Mutating a minibinder against a MazF family transcriptional regulator

The target was a MazF family transcriptional regulator from Acidiferrobacter sp. SPIII_3.

Target sequence: MGAPAVGAVVLIPFPFSDLSGTKKRPALVLADVGRGDWVCAQITSNPYGDPVAVTLTEGDCVGGSLARTSYIRPGKLFTAHETLFVRVAASVREAILARVRHAVMALVQTGRLPVS

Starting binder sequence: GISDAELKKIIFRMLREILDAIQKQGFDPEIDKEIRSMIEKAIKAAEDGDYDKVYNILYFLAWFVDDQGPPGSDALARFINDEIDELKDLLDAR

Predicted structure:
């Protein structure tokens, strides 16, 4: 697999509940935090009423394919080592990355969702 | 190695088997429509010889089925992941 980059949509293994294998889930790579670790935001197929979810369409990607409209969740952050990345599925346009960055920064700065 | 024509035949068989499993699962009509759209995209990609795209779409399909499905959808997602692994082995053998 090629080296990860900020703005990549990667597939990450998650165990099935019985630990008999893995299902793969998409995530947006947001930041290089050194030693092969990357801060990522979860991508879901439903926004779940999240006021800060960023809609991601196939048209919002440069290279690769999402297969359907998805939702980047700026409040669902985690760190993953690049050896977990099964593949790079797509890369997002700069405008999408900027929107996600803005949402993440606002959440961390204020400590709460922007909608009451 | 496996020929391009043989690989396409296998992929179409995989997609038919996935469709049959989806029909048995009984997804909500709106979800079923999205699943069929993804499969149509995979068929087109296979026709174009873009097997990386087929592979990519199948991962998203497995994810979507698991995320949106009724109880028991873990088995379908696992089945699709097994098909993906088979496809990877076939592509690696070329």
């Amino acid at each position: 697999m090629g080296a990860p980059a900020v703005g990549a949509v990667v597939l990450i293994p998650f165990p099935f509940s019985d630990l008999s294998g893995t299902k793969k889930r998409p995530a947006l790579v947001l930041a290089d935090v050194g030693r092969g670790d990357w801060v990522c935001a979860q991508i879901t197929s439903n926004p779940y009423g999240d006021p800060v979810a960023v809609t991601l369409t196939e048209g919002d990607c440069v290279g690769g394919s999402l297969a359907r409209t998805s939702y980047i969740r700026p409040g669902k952050l985690f760190t993953a080592h690049e050896t977990l990345f099964v593949r790079v599925a797509a890369s997002v346009r700069e405008a999408i990355l900027a929107r996600v960055r803005h949402a993440v920064m606002a959440l961390v700065q204020t400590g709460r969702l922007p909608v009451s | 190695g496996i020929s391009d024509a043989e690989l396409k035949k296998i992929i179409f068989r995989m997609l038919r088997e996935i469709l049959d499993a989806i029909q048995k699962q009984g997804f909500d009509p709106e979800i079923d429509k999205e699943i069929r759209s993804m499969i149509e995209k995979a068929i087109k990609a296979a026709e174009d010889g873009d097997y990386d795209k087929v592979y990519n779409i199948l991962y998203f399909l497995a994810w979507f089925v698991d995320d949106q499905g009724p109880p028991g959808s873990d088995a379908l997602a696992r089945f699709i992941n097994d098909e993906i692994d088979e496809l990877k082995d076939l592509l690696d053998a070329r």

All structures and outcomes here were computed rather than measured, so real binding may differ.

1. Status of D66R with N81T: predicted affinity fell far below that of the starting design, which remained the current lead. Binder Asp66, on helix 3, had formed a salt bridge with target Lys23, while binder Asn81 only grazed the target. The mutant could not be placed reliably. Repulsion between Arg66 and the target's lysine was a plausible cause, but the mutations were not tested separately.

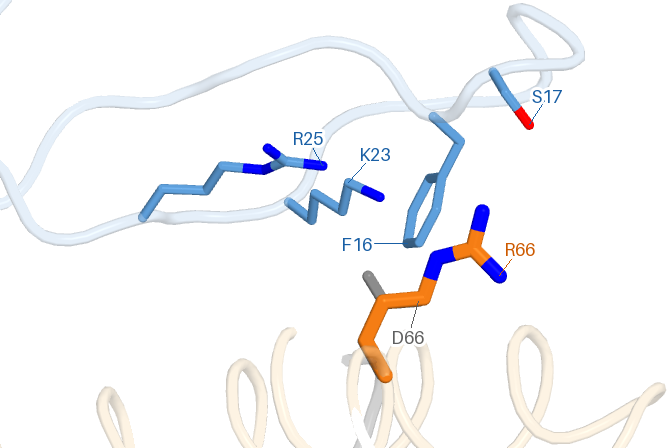
D66R near target Phe16, Ser17, Lys23 and Arg25, with the old side chain gray, the new one orange and target residues blue. Throughout, dashed lines are the polar contacts of just the one model drawn; the text goes by what most predictions agree on, which may be fewer bonds.

2. In the E34R and F60Y variant, predicted recognition of the target was far poorer than in the current lead. Binder Glu34 had paired with target Arg68, and binder Phe60 had rested against target Pro26, Leu66, Ala67 and Ala89. No dependable binding arrangement emerged. Either the charge reversal or a hydroxyl added to that nonpolar patch could have been responsible.

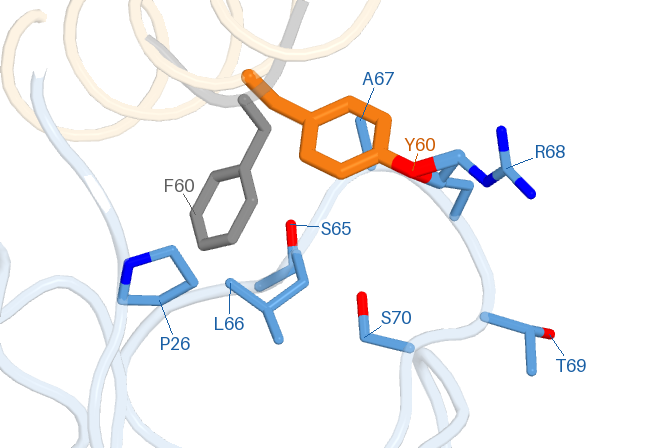
F60Y beside target Pro26 and the stretch from Ser65 to Ser70.

3. In a word, the prediction for D52E was neutral, and the current lead stood. Binder Glu52 kept the aspartate's salt bridge to target Arg87 and added a backbone hydrogen bond with it. Either length of acidic side chain apparently served.

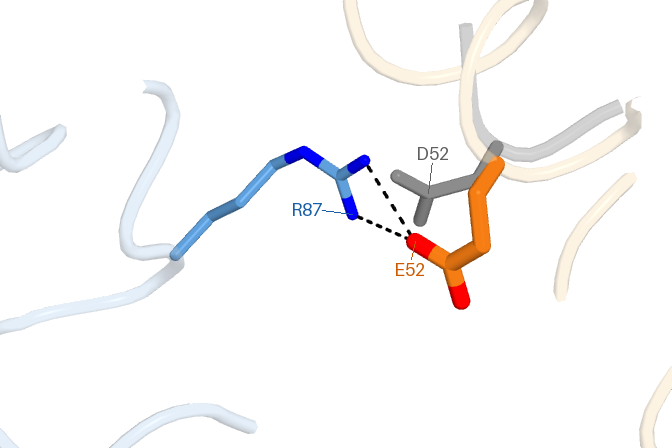
D52E beside target Arg87.

4. Status of D67Y: modelled affinity dropped sharply versus the current lead. Binder Asp67 had hydrogen-bonded to both the backbone and side chain of target Ser45. With tyrosine, the binder's placement became uncertain, suggesting that a bulky ring could not stand in for the carboxylate at this polar site.

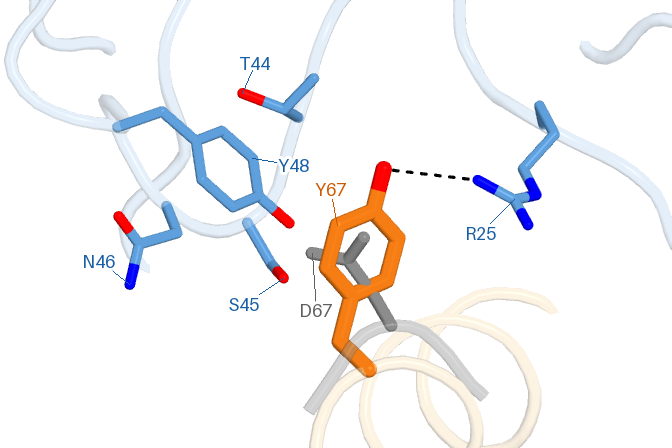
D67Y near target Arg25, Thr44, Ser45, Asn46 and Tyr48.

5. In the N56Q and D66E variant, expected recognition about equalled that of the current lead, and neither mutation was kept. Binder Gln56 reproduced the asparagine's hydrogen bonds to target Arg87 and the backbones of Ser65 and Ala89. Binder Glu66 held the salt bridge to target Lys23 and reached Arg25 as well, yet the pair brought no net gain.

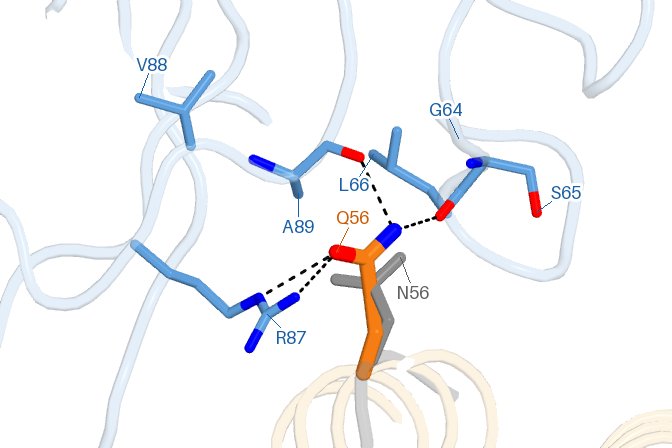
N56Q among target Ser65, Leu66, Arg87 and Ala89.

6. Summed up in a word, Q68E was predicted to be neutral, so it was left behind. Binder Glu68 hydrogen-bonded to target Ser45 as the glutamine had, and both it and binder Asp67 now lay snugly against that serine. A hydroxyl can bond to an amide or a carboxylate, which may explain the tolerance.

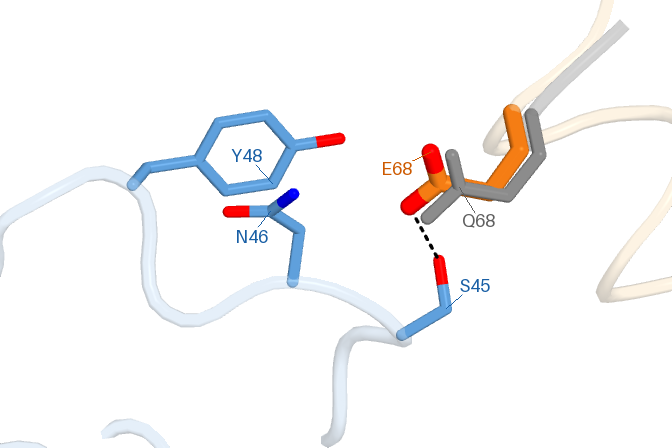
Q68E near target Ser45, Asn46 and Tyr48.

7. Status of Y55L: predicted affinity improved, and this design became the current lead. Binder Tyr55 had leaned on target Arg87, whereas leucine scarcely reached it, and binder Tyr59 gained contact with target Val86. The smaller side chain may have let its neighbor settle, though the contacts did not clearly explain the gain.

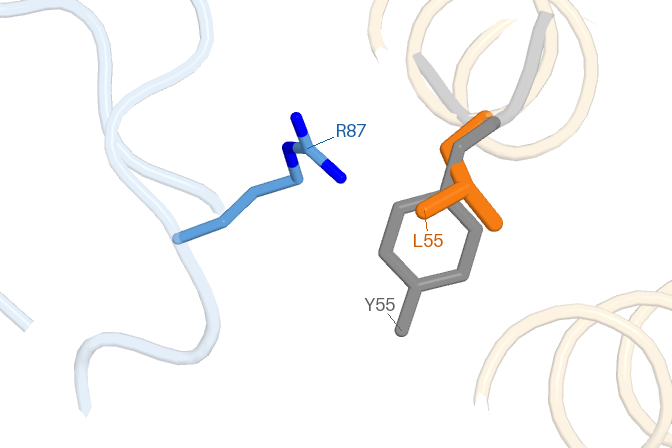
Y55L beside target Arg87.

8. In the N81Y variant, computed recognition was improved over the current lead, and the mutation was carried forward. Binder Asn81, on helix 4, had only brushed the target. Tyr81 packed against target Phe16, Lys23 and Lys24 and hydrogen-bonded to the Lys24 backbone. The larger side chain seemed to fill an underused space, outweighing a lost hydrogen bond between binder Asp74 and target Ser17.

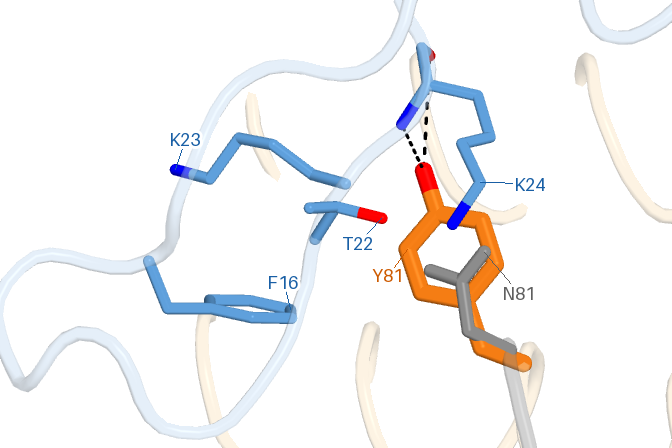
N81Y among target Phe16, Thr22, Lys23 and Lys24.

9. In short, F60E was predicted to be far worse than the current lead. Binder Glu60 made hydrogen bonds to the backbones of target Ala67 and Arg68 but gave up the ring's contacts with Pro26 and Ala89. Binder Met38 and Ile57 also came away from target Ala67, and binder Asn56 lost its bond to the target's Ser65 backbone. The new bonds probably could not repay the cost of putting a charge in a hydrophobic patch.

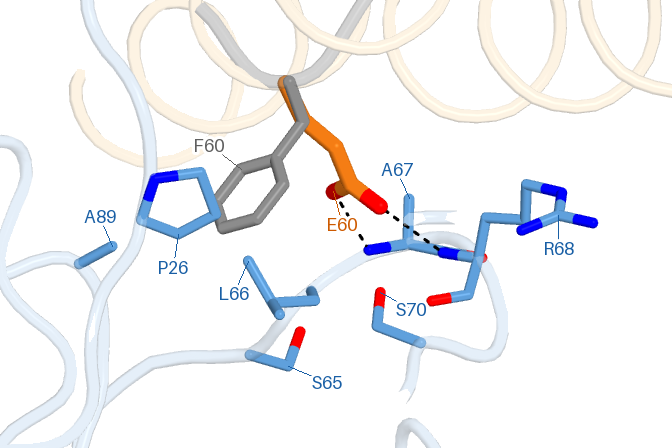
F60E among target Pro26, Leu66, Ala67, Arg68 and Ala89.

10. Status of R78D: expected affinity was greatly diminished versus the current lead. Binder Arg78 had lain against target Phe16, formed a salt bridge with Asp18 and hydrogen-bonded to Ser20. Asp78 did none of this and merely skimmed target Thr22, while binder Asp74 and Tyr81 lost their hold on target Phe16. A short acid likely had neither the reach nor the charge for this loop.

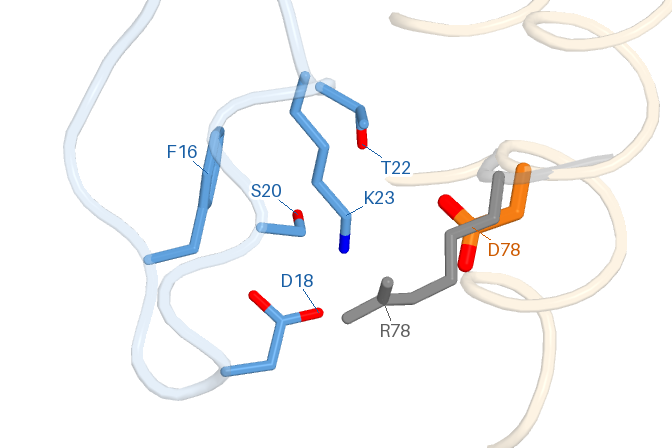
R78D near target Phe16, Asp18, Ser20 and Thr22.

11. In the D67E variant, predicted recognition was better, making it the current lead. In the preceding lead, binder Asp67 had bonded only to the side chain of target Ser45. Glu67 also reached the serine's backbone, recovering a bond seen in the starting design. Unlike tyrosine, glutamate preserved the carboxylate, and its extra methylene presumably positioned that group more favorably.

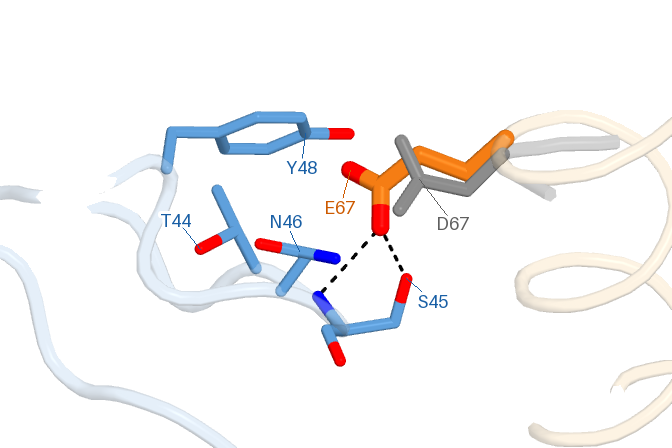
D67E near target Thr44, Ser45, Asn46 and Tyr48.

12. The one-word prediction for Y59H with F64I was worse, and the current lead stayed. Binder His59 kept the tyrosine's contacts with target Leu11, Lys24 and Arg87, but binder Ile64 touched only target Arg68, where phenylalanine had also covered Ser45. Binder Met38, Lys41 and Ile57 lost contacts with target Ala67 or Arg68. Smaller side chains may have loosened the fit, though neither mutation could be blamed alone.

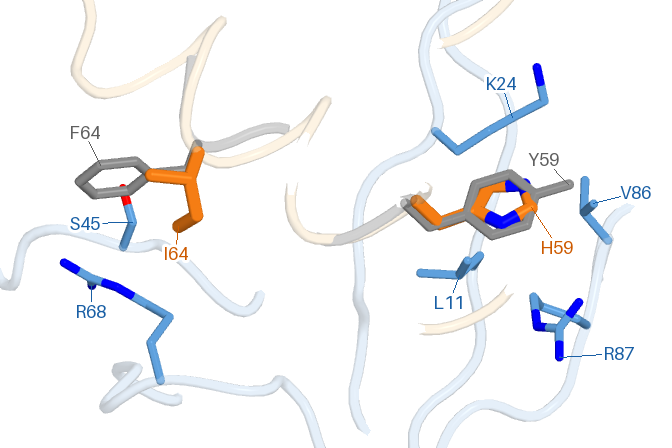
Y59H and F64I near target Leu11, Lys24, Ser45, Arg68 and Arg87.

13. Status of R78Y with Y81L: computed affinity fell steeply from the current lead. Binder Tyr78 rested on target Lys23, abandoning the arginine's partners Phe16, Asp18 and Ser20. Binder Leu81 hardly met the target and lacked the tyrosine's hydrogen bond to the target's Lys24 backbone. Helix 4 thus appeared to lose its grip at both positions.

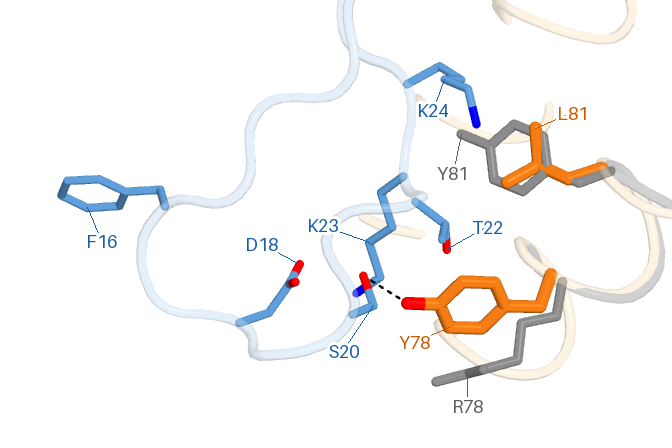
R78Y and Y81L near target Phe16, Asp18, Ser20, Lys23 and Lys24.

14. In the E34D variant, modelled recognition roughly matched the current lead, which kept its glutamate. Binder Asp34, on helix 2, preserved the salt bridge with target Arg68, so side-chain length seemed to matter little here.

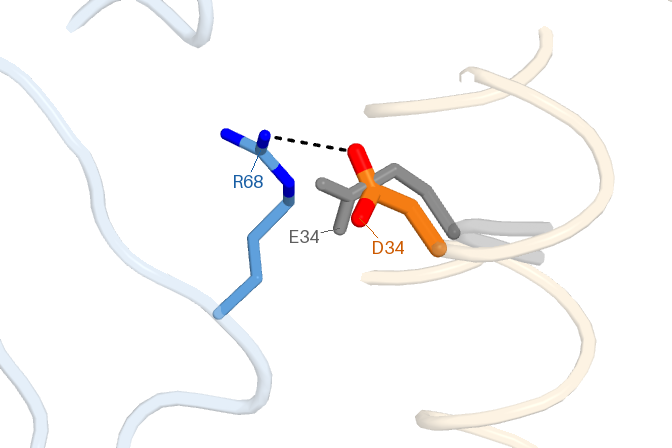
E34D beside target Arg68.

15. In a word, W63F with R78K was predicted to be better, and both mutations entered the current lead. Binder Phe63 stayed against target Arg25, Pro26 and Thr44 but shed the tryptophan's contacts with Ile43 and Ser45. Binder Lys78 kept all of the arginine's interactions. Binder Glu67 now packed against target Ser45 and hydrogen-bonded to Tyr48, while binder Gln68 lost its bond to that serine. The smaller ring may have made room for Glu67, but the gain could be credited only to the pair.

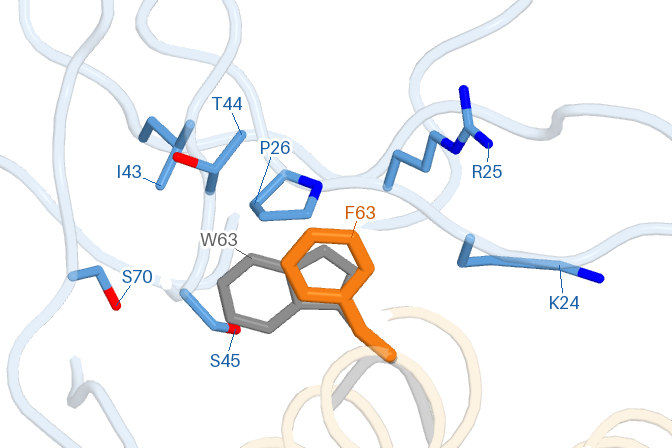
W63F among target Arg25, Pro26, Ile43, Thr44 and Ser45.

16. Status of D74Y with K78W: predicted affinity was far below that of the current lead. Binder Asp74 and Lys78 had both touched target Phe16, with the lysine also engaging Asp18 and Ser20. The mutant gave no trustworthy complex. Losing the positive charge fitted the earlier setbacks at position 78, although crowding by the large rings was also possible.

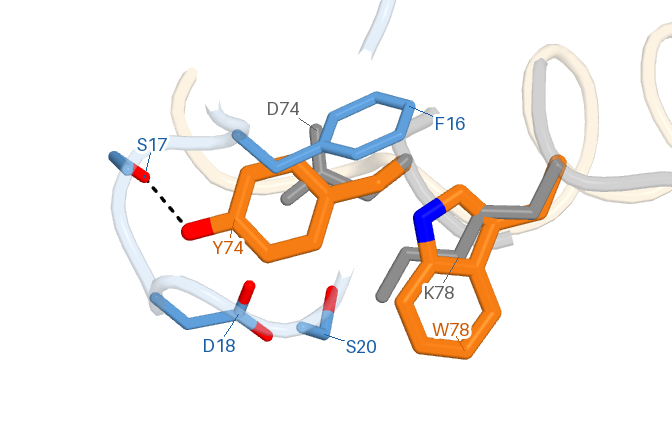
K78W and D74Y near target Phe16, Ser17, Asp18 and Ser20.

17. In the L90V variant, expected recognition was about equal to that of the current lead, and the mutation was not adopted. Neither leucine nor valine at this position on the binder's helix 4 made lasting contact with the target, consistent with a conservative change outside the interface.

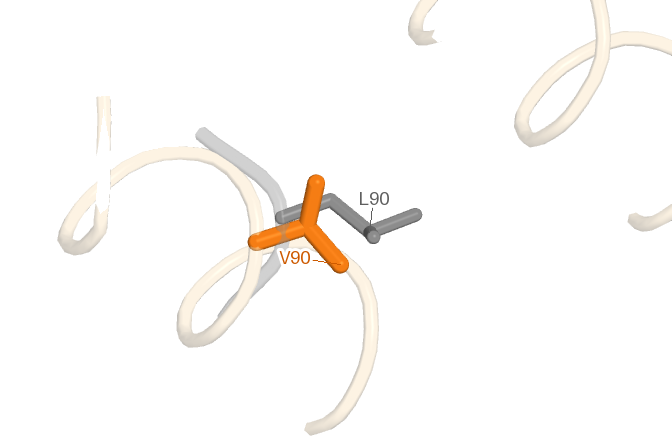
L90V, with no target residue close enough to be drawn.

18. Summed up in a word, the prediction for I57A with D74E was better, and both mutations were kept. Binder Ala57 largely withdrew from target Ala67, where the isoleucine had rested. Binder Lys41 now packed there and gave up its salt bridge to target Glu58. Binder Glu74 touched target Phe16 as the aspartate had. These contacts offered no clear reason for the gain, and neither mutation was tested alone.

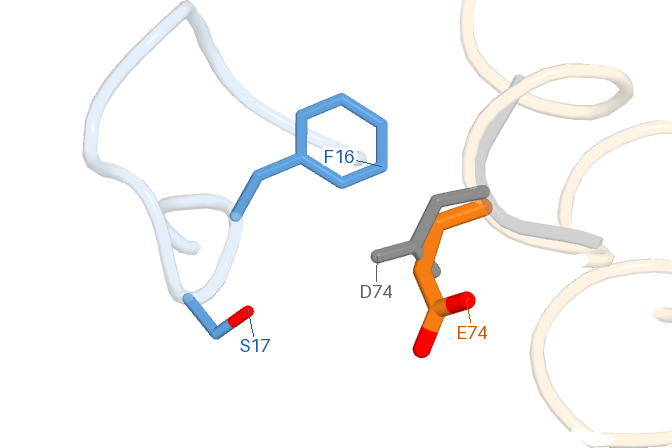
D74E beside target Phe16 and Ser17.

Design 18 was the best overall, carrying Y55L, I57A, W63F, D67E, D74E, R78K and N81Y. It was predicted to bind far better than the starting design, and its interface was modelled with confidence.

Final binder sequence: GISDAELKKIIFRMLREILDAIQKQGFDPEIDKEIRSMIEKAIKAAEDGDYDKVLNALYFLAFFVDEQGPPGSEALAKFIYDEIDELKDLLDAR

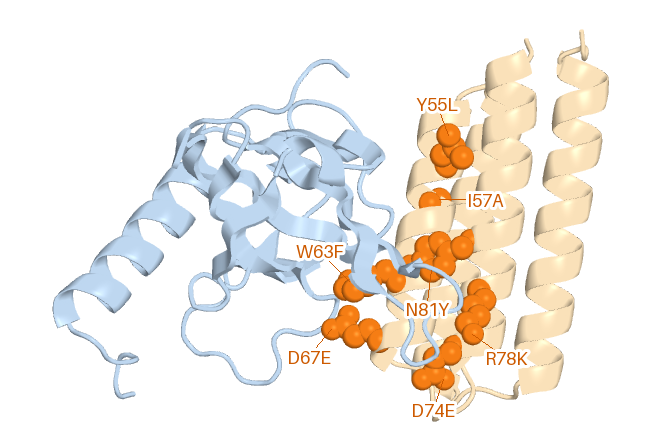
The whole final complex, with the target pale blue, the binder pale orange and side chains that differ from the start as orange spheres.

Against this target, the predictions favored an aromatic center on the binder's helix 3. Phe60 covered target Pro26, Leu66 and Ala89, flanked by binder Tyr59, Phe63 and Phe64. More bulk was not always preferred: leucine improved on tyrosine at binder position 55, and the smaller Ala57 and Phe63 each arrived in a favorable pair.

Around that center, they favored polar side chains matched to their partners. Acids at binder positions 34, 52 and 66 faced target Arg68, Arg87 and Lys23, respectively, and either length was tolerated. An amide at binder position 56 bonded to the target's backbone, and glutamate was preferred at 67, opposite target Ser45. On helix 4, the favored residues were a long, positively charged side chain at 78 for target Asp18 and Ser20, and tyrosine at 81 against target Phe16, Lys23 and Lys24.

The clearest things to avoid in the binder, by these predictions, were an acid at 60 or 78 and tyrosine at 67. On the weaker evidence of paired mutations, they also disfavored charge reversal at 34 or 66, tyrosine at 60, shrinking 59 and 64 together, and an aromatic ring in place of the positive charge at 78.